Engineer: An arginine stands out among the mostly greasy residues of this site on the target, a PAS domain-containing protein from Rhizobiaceae.

The target sequence is MSRSDEERRRLDALYGPALPAGGNGIQPHEMSVSPRSRQKLDQRSAVGLADYLAQLLDLSLSNLFPEIFHLLWIVDEDGDLWFSVQEVIDGSAATIGILPKAVQARPLNLQKLGHPTLIGDQRKLGRIGGELVFDPNDPEGSGRSFCLTNASGRYGLRPGQRMEHLQAVAGKFAENGLHFWLDFQTPRH

The starting nanobody, numbered sequentially along its chain, is QVQLVESGGGLVQAGGSLRLSCAASESISSIFQTGWFRQAPGPEREFVATIWNWGGATYYRNSVKGRFTISRDNAKNTVYLQMNNMKPEDTAVYYCAAITIELTGFIILYAYWGQGTQVTVSS

A model of the two together, with the target as the first chain:
Amino acid sequence: MSRSDEERRRLDALYGPALPAGGNGIQPHEMSVSPRSRQKLDQRSAVGLADYLAQLLDLSLSNLFPEIFHLLWIVDEDGDLWFSVQEVIDGSAATIGILPKAVQARPLNLQKLGHPTLIGDQRKLGRIGGELVFDPNDPEGSGRSFCLTNASGRYGLRPGQRMEHLQAVAGKFAENGLHFWLDFQTPRH
Amino acid sequence: QVQLVESGGGLVQAGGSLRLSCAASESISSIFQTGWFRQAPGPEREFVATIWNWGGATYYRNSVKGRFTISRDNAKNTVYLQMNNMKPEDTAVYYCAAITIELTGFIILYAYWGQGTQVTVSS
């Protein structure tokens, strides 16, 4: 057994297998356009994310904030975590803005740069994807204001996904100094 | 830098109407979100209404829903608050606020506030 097969099995145990996009599949623009805010999680990008989250807490716009904040994340085939905010385009190859969580893109003739755009290669294989949302109401009382979920129609909510997979993702954030409470969501039938 | 200038405040009788304007110094197409807040005599500023940059999605404080309407005119770089069927409890200084987003690097949010305009509703 090669070392690459051993690493693949290790990542499969941590995050689940790397699979194609589920749900409605991949839209044509998602094959060619990348979000401008797309970052791989590492020590440097974690500082930028932490600064952004601190700004969100400081703005005193909390009645608006739960409806604005929409961070996408995904773990790719190599076990790297990528994240971005929910960007939109108007048919061009360039981002024109950020879509609030409460606003639907379709009635506005905007296209979302969804989870598949976070994966750089054309196969668009992902292990697990979801969202980071503002929610200060952790039922465990952690005092953390942001919640990590596996809420992704293309890469989350899969039958084989388990809490320990989301916990491993939280571990990647924690290795970079970012601590979130977790809301693991099961597939709907 | 975005500058916001409110106008249209004043004295109105209960049941009357008033329209506030918030003129932005830059194109409102670059402004992510605009909203109205108000502060009565007392400690807290409260949310009144917001409008998103795209398509006019709006949200209102429950106590003003059905009476107040937020709108925008992109050609004039102006956001409006139409206040109908006004009540004495609507008396406050009304503030316009805007959030802009910079996508250099990851994300930077900037919040801007106007100077405020007094609205007084007499019995």
């Amino acid at each position: 057994m090669s070392r690459s097969d051993e690493e693949r099995r290790r990542l499969d145990a941590l995050y689940g297998p790397a699979l194609p996009a589920g749900g409605n599949g991949i839209q044509p623009h998602e094959m060619s356009v990348s979000p401008r805010s797309r970052q791989k999680l590492d020590q440097r990008s974690a500082v930028g994310l932490a600064d952004y989250l601190a700004q969100l807490l400081d703005l005193s716009l909390s009645n608006l904030f739960p409806e604005i904040f929409h961070l996408l994340w995904i773990v790719d085939e190599d076990g790297d975590l990528w994240f971005s905010v929910q960007e939109v385009i108007d048919g061009s190859a360039a981002t024109i803005g950020i879509l609030p969580k409460a606003v639907q893109a379709r009635p506005l003739n905007l296209q979302k740069l969804g989870h598949p755009t976070l994966i750089g290669d054309q196969r668009k294989l992902g292990r697990i994807g979801g969202e980071l949302v503002f929610d200060p109401n952790d039922p465990e009382g952690s005092g953390r204001s942001f919640c990590l979920t596996n809420a992704s129609g293309r890469y989350g909510l899969r039958p084989g996904q388990r809490m320990e997979h989301l916990q491993a993702v939280a571990g990647k954030f924690a290795e970079n100094g970012l601590h979130f409470w977790l809301d693991f969501q099961t597939p709907r039938h | 830098q975005v500058q916001l200038v409110e106008s249209g405040g004043g004295l109105v009788q209960a049941g009357g109407s008033l329209r506030l304007s918030c003129a932005a110094s830059e194109s409102i197409s670059s402004i992510f979100q605009t909203g109205w807040f108000r502060q009565a005599p007392g400690p807290e500023r409260e949310f009144v209404a917001t409008i998103w940059n795209w398509g006019g999605a709006t949200y209102y404080r429950n106590s003003v829903k059905g009476r107040f309407t937020i709108s925008r005119d992109n050609a004039k770089n102006t956001v409006y608050l139409q206040m109908n069927n006004m009540k004495p409890e609507d008396t406050a200084v009304y503030y316009c606020a805007a959030i802009t987003i910079e996508l250099t690097g990851f994300i930077i949010l900037y919040a801007y506030w106007g100077q405020g305009t007094q609205v007084t509703v007499s019995s």

Analyst: Every structure and binding effect we discuss is computed, not measured.

Engineer: In the binder's CDR2, Ala57 only grazes target Val103. Would p.Ala57Pro hurt the binder's grip?

Analyst: No, it is predicted to improve it. Proline rests against Val103 and may stiffen the loop, while binder Gln33 and Phe37 gain contacts. This mutant becomes the working design.

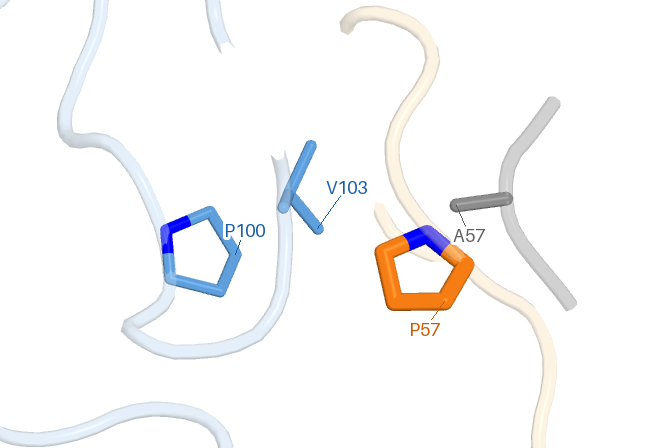
Binder p.Ala57Pro is shown near target Pro100 and Val103, with the old side chain gray, the new orange and target residues blue. Each close-up shows one of several predicted models, with close polar atoms joined by dashes; a bond that most other predictions lack is treated as absent in the text.

Engineer: CDR2's Trp54 lies against target Ile98 and Leu110. Does p.Trp54Leu reduce affinity?

Analyst: No, predicted affinity stays about level. Leucine meets target Ile96 instead, suggesting the large ring is dispensable. The working design stays.

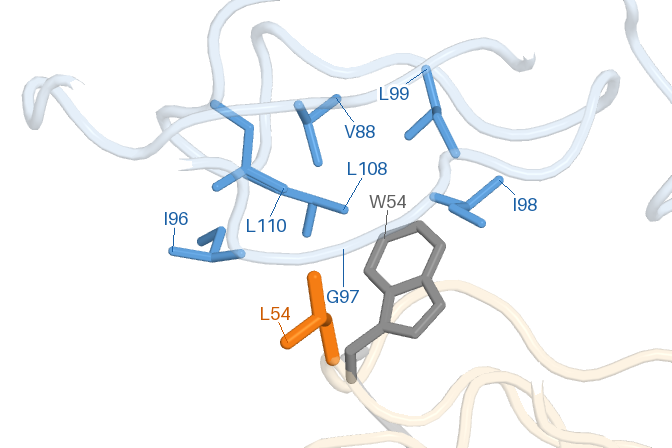
Binder p.Trp54Leu is shown near target Ile96, Ile98 and Leu110.

Engineer: CDR3's Ile99 contacts target Leu59 and Leu61. Is p.Ile99Leu likely to reinforce the interaction?

Analyst: No, it likely undermines it, so isoleucine stays. Leucine loses Leu61 and only brushes Leu59, perhaps because it branches in a different place.

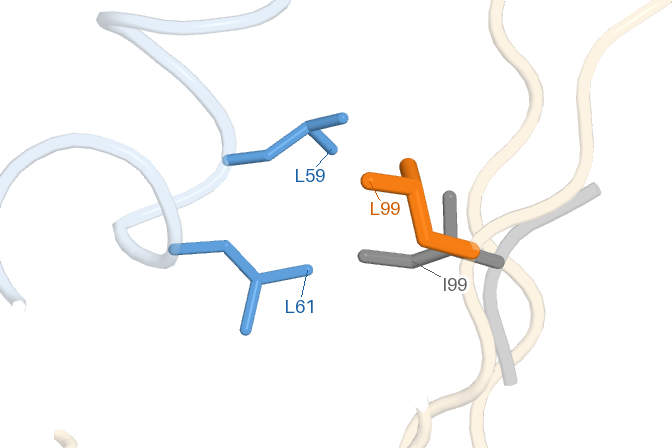
Binder p.Ile99Leu is shown beside target Leu59 and Leu61.

Engineer: In CDR3, Leu103 touches target Glu87 and Ile98, Ile107 meets target Ser37, Tyr52 and Val85, and Leu109 lines the target's Tyr52 to Leu59 helix. Which way, if any, would p.Leu103Ile + p.Ile107Leu + p.Leu109Ile move binding?

Analyst: Downward, by prediction, so none is kept. All three retain their partners, and Ile103 adds target Arg36 and Ser37, but binder Gln33, Phe37 and Thr50 lose contacts. No single culprit emerges.

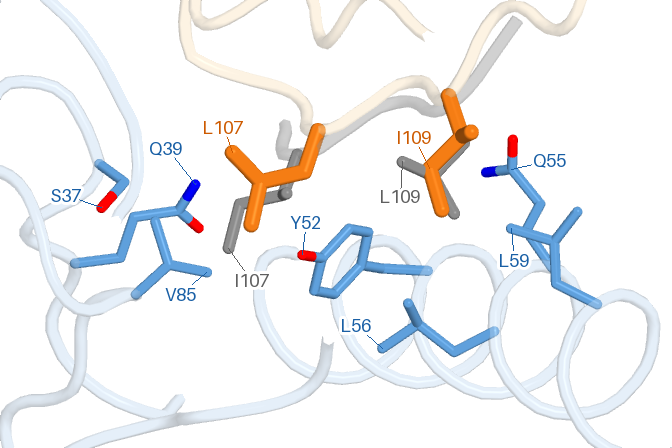
Binder p.Ile107Leu + p.Leu109Ile is shown near target Tyr52, Gln55 and Val85.

Engineer: CDR2's Tyr59 leans on target Leu64 and hydrogen-bonds to target Glu67. Say whether p.Tyr59Ala raises binding.

Analyst: It doesn't; predicted binding falls. Alanine seems too short to reach either partner, and the binder shifts position. Tyrosine stays.

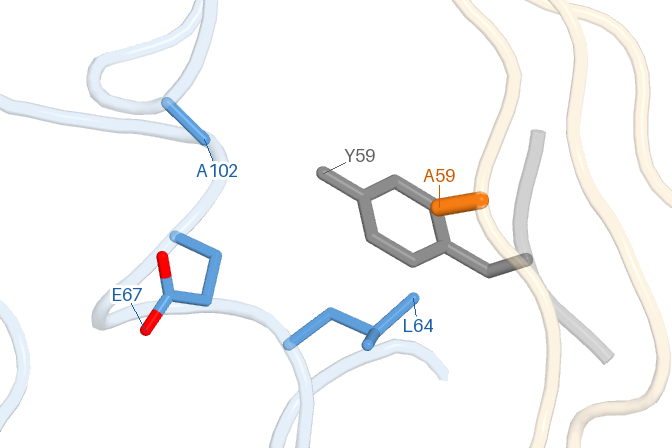
Binder p.Tyr59Ala is shown with target Leu64, Glu67 and Ala102.

Engineer: Beside binder Ile107, which sits on target Tyr52 and Val85, Ile108 skims target Gln55. Is p.Ile107Phe + p.Ile108Tyr worth synthesizing for tighter binding?

Analyst: No, it is expected to bind far worse and is dropped. Two added rings might crowd CDR3, but with no reliable placement of the binder, that is conjecture.

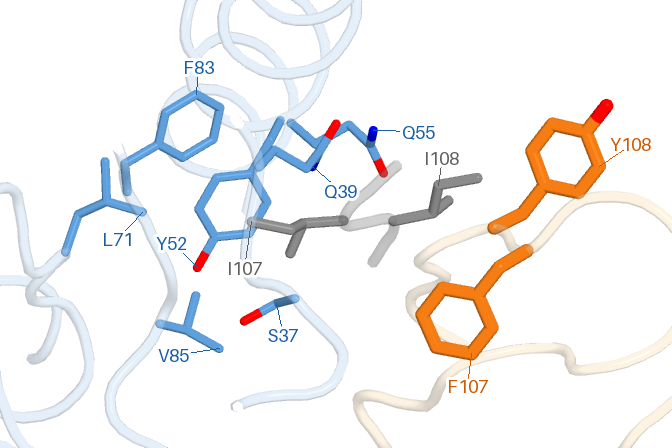
Binder p.Ile107Phe + p.Ile108Tyr is overlaid on the earlier pose near target Tyr52, Gln55 and Val85.

Engineer: Binder Ile101 and Leu103 share target Ile98, while Leu109 lies along the target helix. Would p.Ile101Thr + p.Leu103Ile + p.Leu109Val hurt the grip?

Analyst: Yes, modelled binding weakens greatly, so the working design stands. No dependable bound arrangement emerges. Reduced hydrophobic surface on CDR3 is one possible cause.

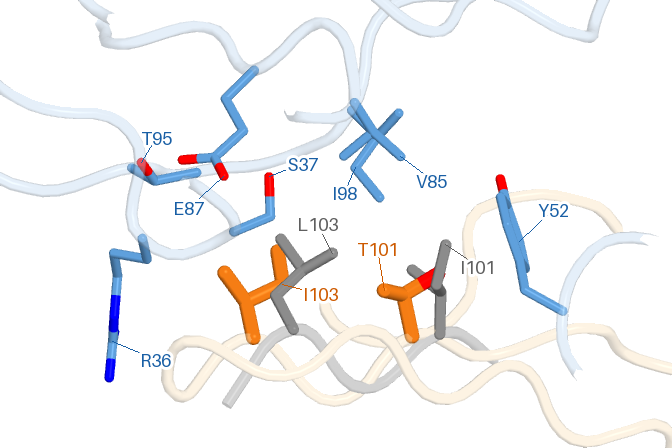
Binder p.Ile101Thr + p.Leu103Ile is shown near target Arg36, Glu87 and Ile98.

Engineer: In CDR2, Thr50 touches target Leu64, Pro57 target Val103, and Tyr59 target Leu64 and Glu67. Does p.Thr50Ile + p.Pro57Asn + p.Tyr59His reduce affinity?

Analyst: Yes, a large drop is predicted, and the mutant is discarded. The binder shifts and all three contacts fade or vanish, suggesting that CDR2 loses its seat.

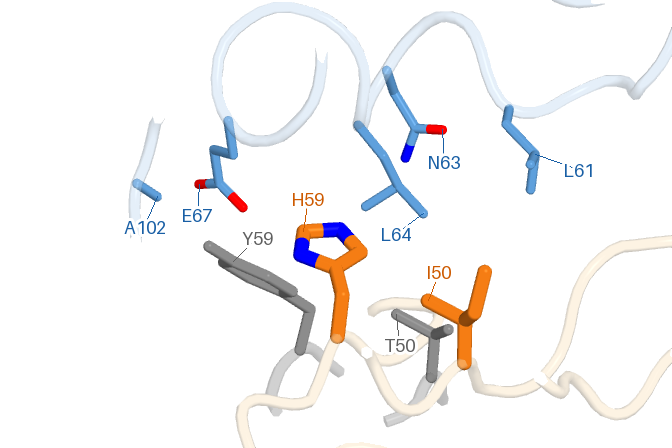
Binder p.Thr50Ile + p.Tyr59His is shown near target Leu64 and Glu67.

Engineer: Binder Trp54 still covers target Ile98 and Leu110. Is the interaction likely to be reinforced by p.Trp54Ile?

Analyst: Yes, reinforcement is predicted, and Ile54 joins the working design. It lies along the target loop from Gly97 to Pro100. Since leucine brings no gain, shape probably matters more than smaller size.

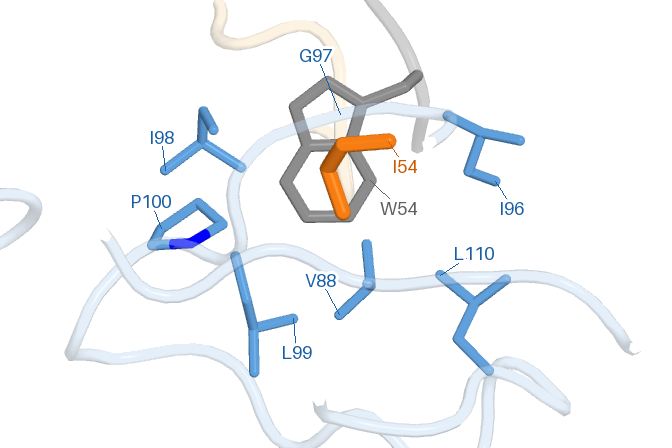
Binder p.Trp54Ile is shown against target Gly97, Ile98, Leu99 and Pro100.

Engineer: Binder Tyr59 now touches target Leu64, Leu103 meets target Arg36, Glu87 and Ile98, and Leu109 lines the target helix. In what direction, if any, would p.Tyr59Glu + p.Leu103Lys + p.Leu109Glu move binding?

Analyst: Steeply downward in the prediction, with no trustworthy placement, so none is adopted. Burying charges against greasy surfaces probably costs too much.

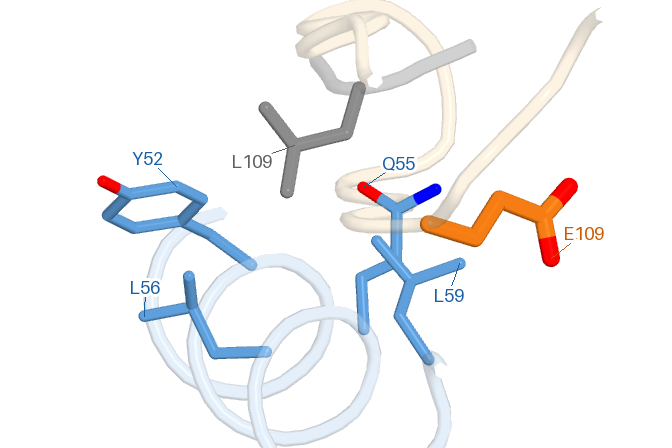
Binder p.Leu109Glu is overlaid on the earlier pose beside target Tyr52, Gln55, Leu56 and Leu59.

Engineer: Take binder Leu103 alone, with those same partners. Say whether p.Leu103Asn raises binding.

Analyst: It doesn't; computed binding falls sharply, so leucine stays. Asparagine finds no lasting partner, the binder moves, and its Leu109 loses a backbone hydrogen bond to target Gln55. Leu103 may be a hydrophobic anchor for CDR3.

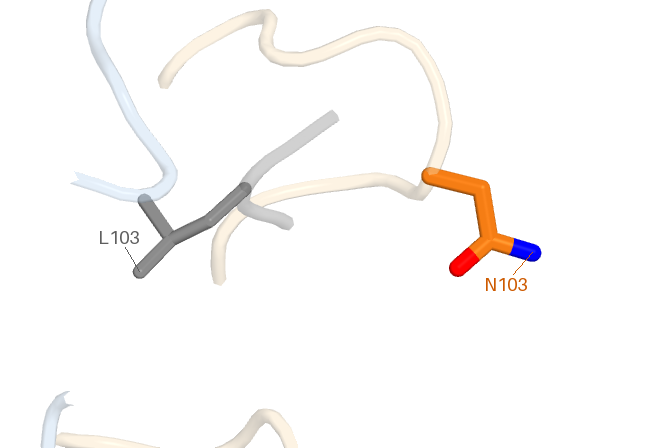
Binder p.Leu103Asn is shown with the old binder overlaid on the new pose and no target residue close enough to draw.

Engineer: CDR3's Gly105 hydrogen-bonds to target Arg36, backbone to backbone. Is p.Gly105Ser worth making for tighter binding?

Analyst: No, it is predicted to bind worse, and glycine stays. Serine loses that bond and only grazes target Gln39, while binder Ile54 and Leu103 leave target Ile98. The loop may need glycine's backbone freedom.

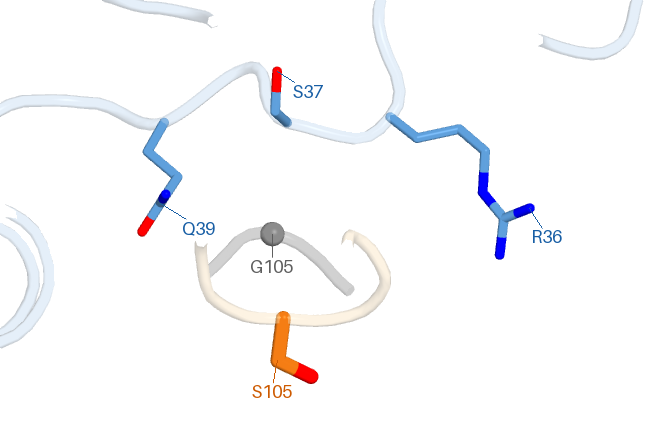
Binder p.Gly105Ser is shown near target Arg36, Ser37 and Gln39.

Engineer: CDR2's Trp52 contacts target Leu64 and Ile68. In CDR3, Thr104 brushes target Arg36, and Phe106 meets target Arg44 and Gly48. Would p.Trp52Leu + p.Thr104Asp + p.Phe106Gly hurt the grip?

Analyst: No, the predicted grip improves, and all three enter the working design. Leu52 fits against target Ile68 and Pro100, Asp104 forms a salt bridge with Arg36, and Gly106 skims target Ser37 and Gln39. Charge pairing plausibly helps, but the contributions cannot be separated.

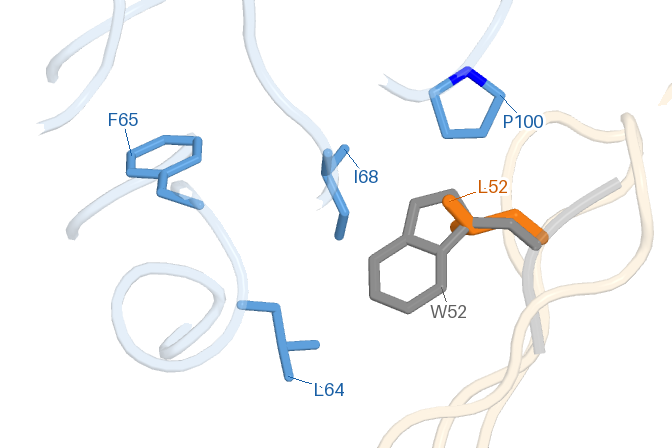
Binder p.Trp52Leu is shown near target Leu64, Ile68 and Pro100.

Engineer: CDR3's Ile101 touches target Ile98, while neighbouring Glu102 has no consistent partner. Does p.Ile101Leu + p.Glu102Asn reduce affinity?

Analyst: No, predicted affinity rises, and both carry forward. Leu101 keeps Ile98, Asn102 remains unengaged, and binder Gly105 regains its backbone bond to target Arg36. The loop may settle better, though the substituted residues' own contacts don't explain the gain.

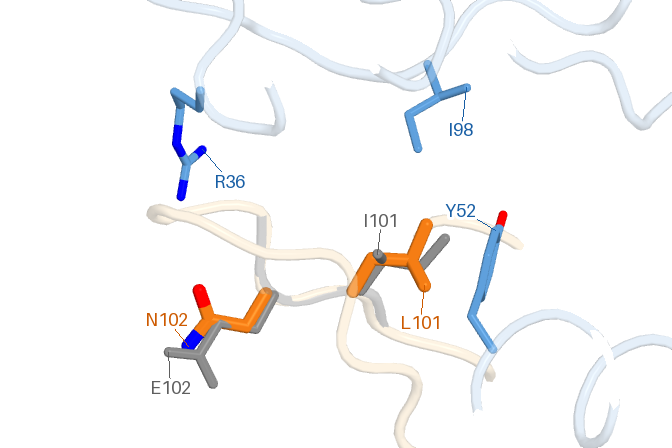
Binder p.Ile101Leu + p.Glu102Asn is shown near target Arg36, Tyr52 and Ile98.

Engineer: Binder Thr50 now lacks a steady partner, Tyr59 touches target Leu64, Glu67 and Ile68, and Ile107 meets target Tyr52 and Val85. Is p.Thr50Phe + p.Tyr59Phe + p.Ile107Phe likely to reinforce the interaction?

Analyst: No, it is predicted to undermine it severely and is dropped. Phe107 reaches further, including target Leu71 and Phe83, but Phe50 and Phe59 converge on target Ile68 while binder Leu52 and Ile54 lose contacts. Crowding around CDR2 may outweigh the added packing.

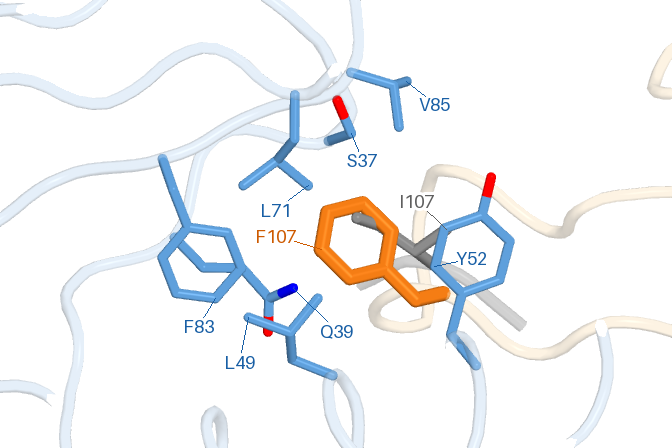
Binder p.Ile107Phe is shown among target Tyr52, Leu71, Phe83 and Val85.

Engineer: Which design comes out best?

Analyst: The one carrying p.Trp52Leu + p.Trp54Ile + p.Ala57Pro + p.Ile101Leu + p.Glu102Asn + p.Thr104Asp + p.Phe106Gly. It is predicted to bind far better than the start, with a confidently modelled interface.

Its sequence is QVQLVESGGGLVQAGGSLRLSCAASESISSIFQTGWFRQAPGPEREFVATILNIGGPTYYRNSVKGRFTISRDNAKNTVYLQMNNMKPEDTAVYYCAAITLNLDGGIILYAYWGQGTQVTVSS

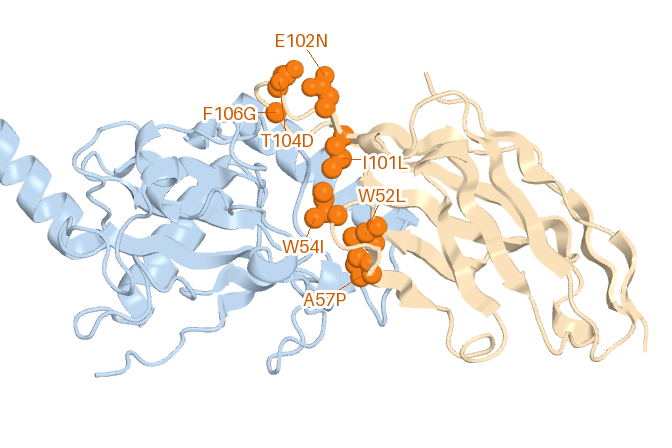
The final complex is shown with the target pale blue, the binder pale orange and side chains that differ from the start as orange spheres.

Engineer: What does this target want from a binder?

Analyst: The predictions favor well-fitted hydrophobic side chains. In CDR2, that means Ile54 along the target loop around Ile98, Pro57 on target Val103, and Tyr59 across target Leu64 and Glu67. In CDR3, it means Ile99 on target Leu59 and Leu103 between target Arg36 and Ile98, with Gly105 bonding to Arg36's backbone.

With evidence only from combined substitutions, they also favor binder Leu52 and Leu101, Asp104 opposite the arginine, and keeping Ile107 and Leu109 against target Tyr52. They disfavor making the binder's hydrophobic contacts polar or charged, replacing Gly105 with serine, adding several aromatic rings at once, and treating leucine and isoleucine as interchangeable.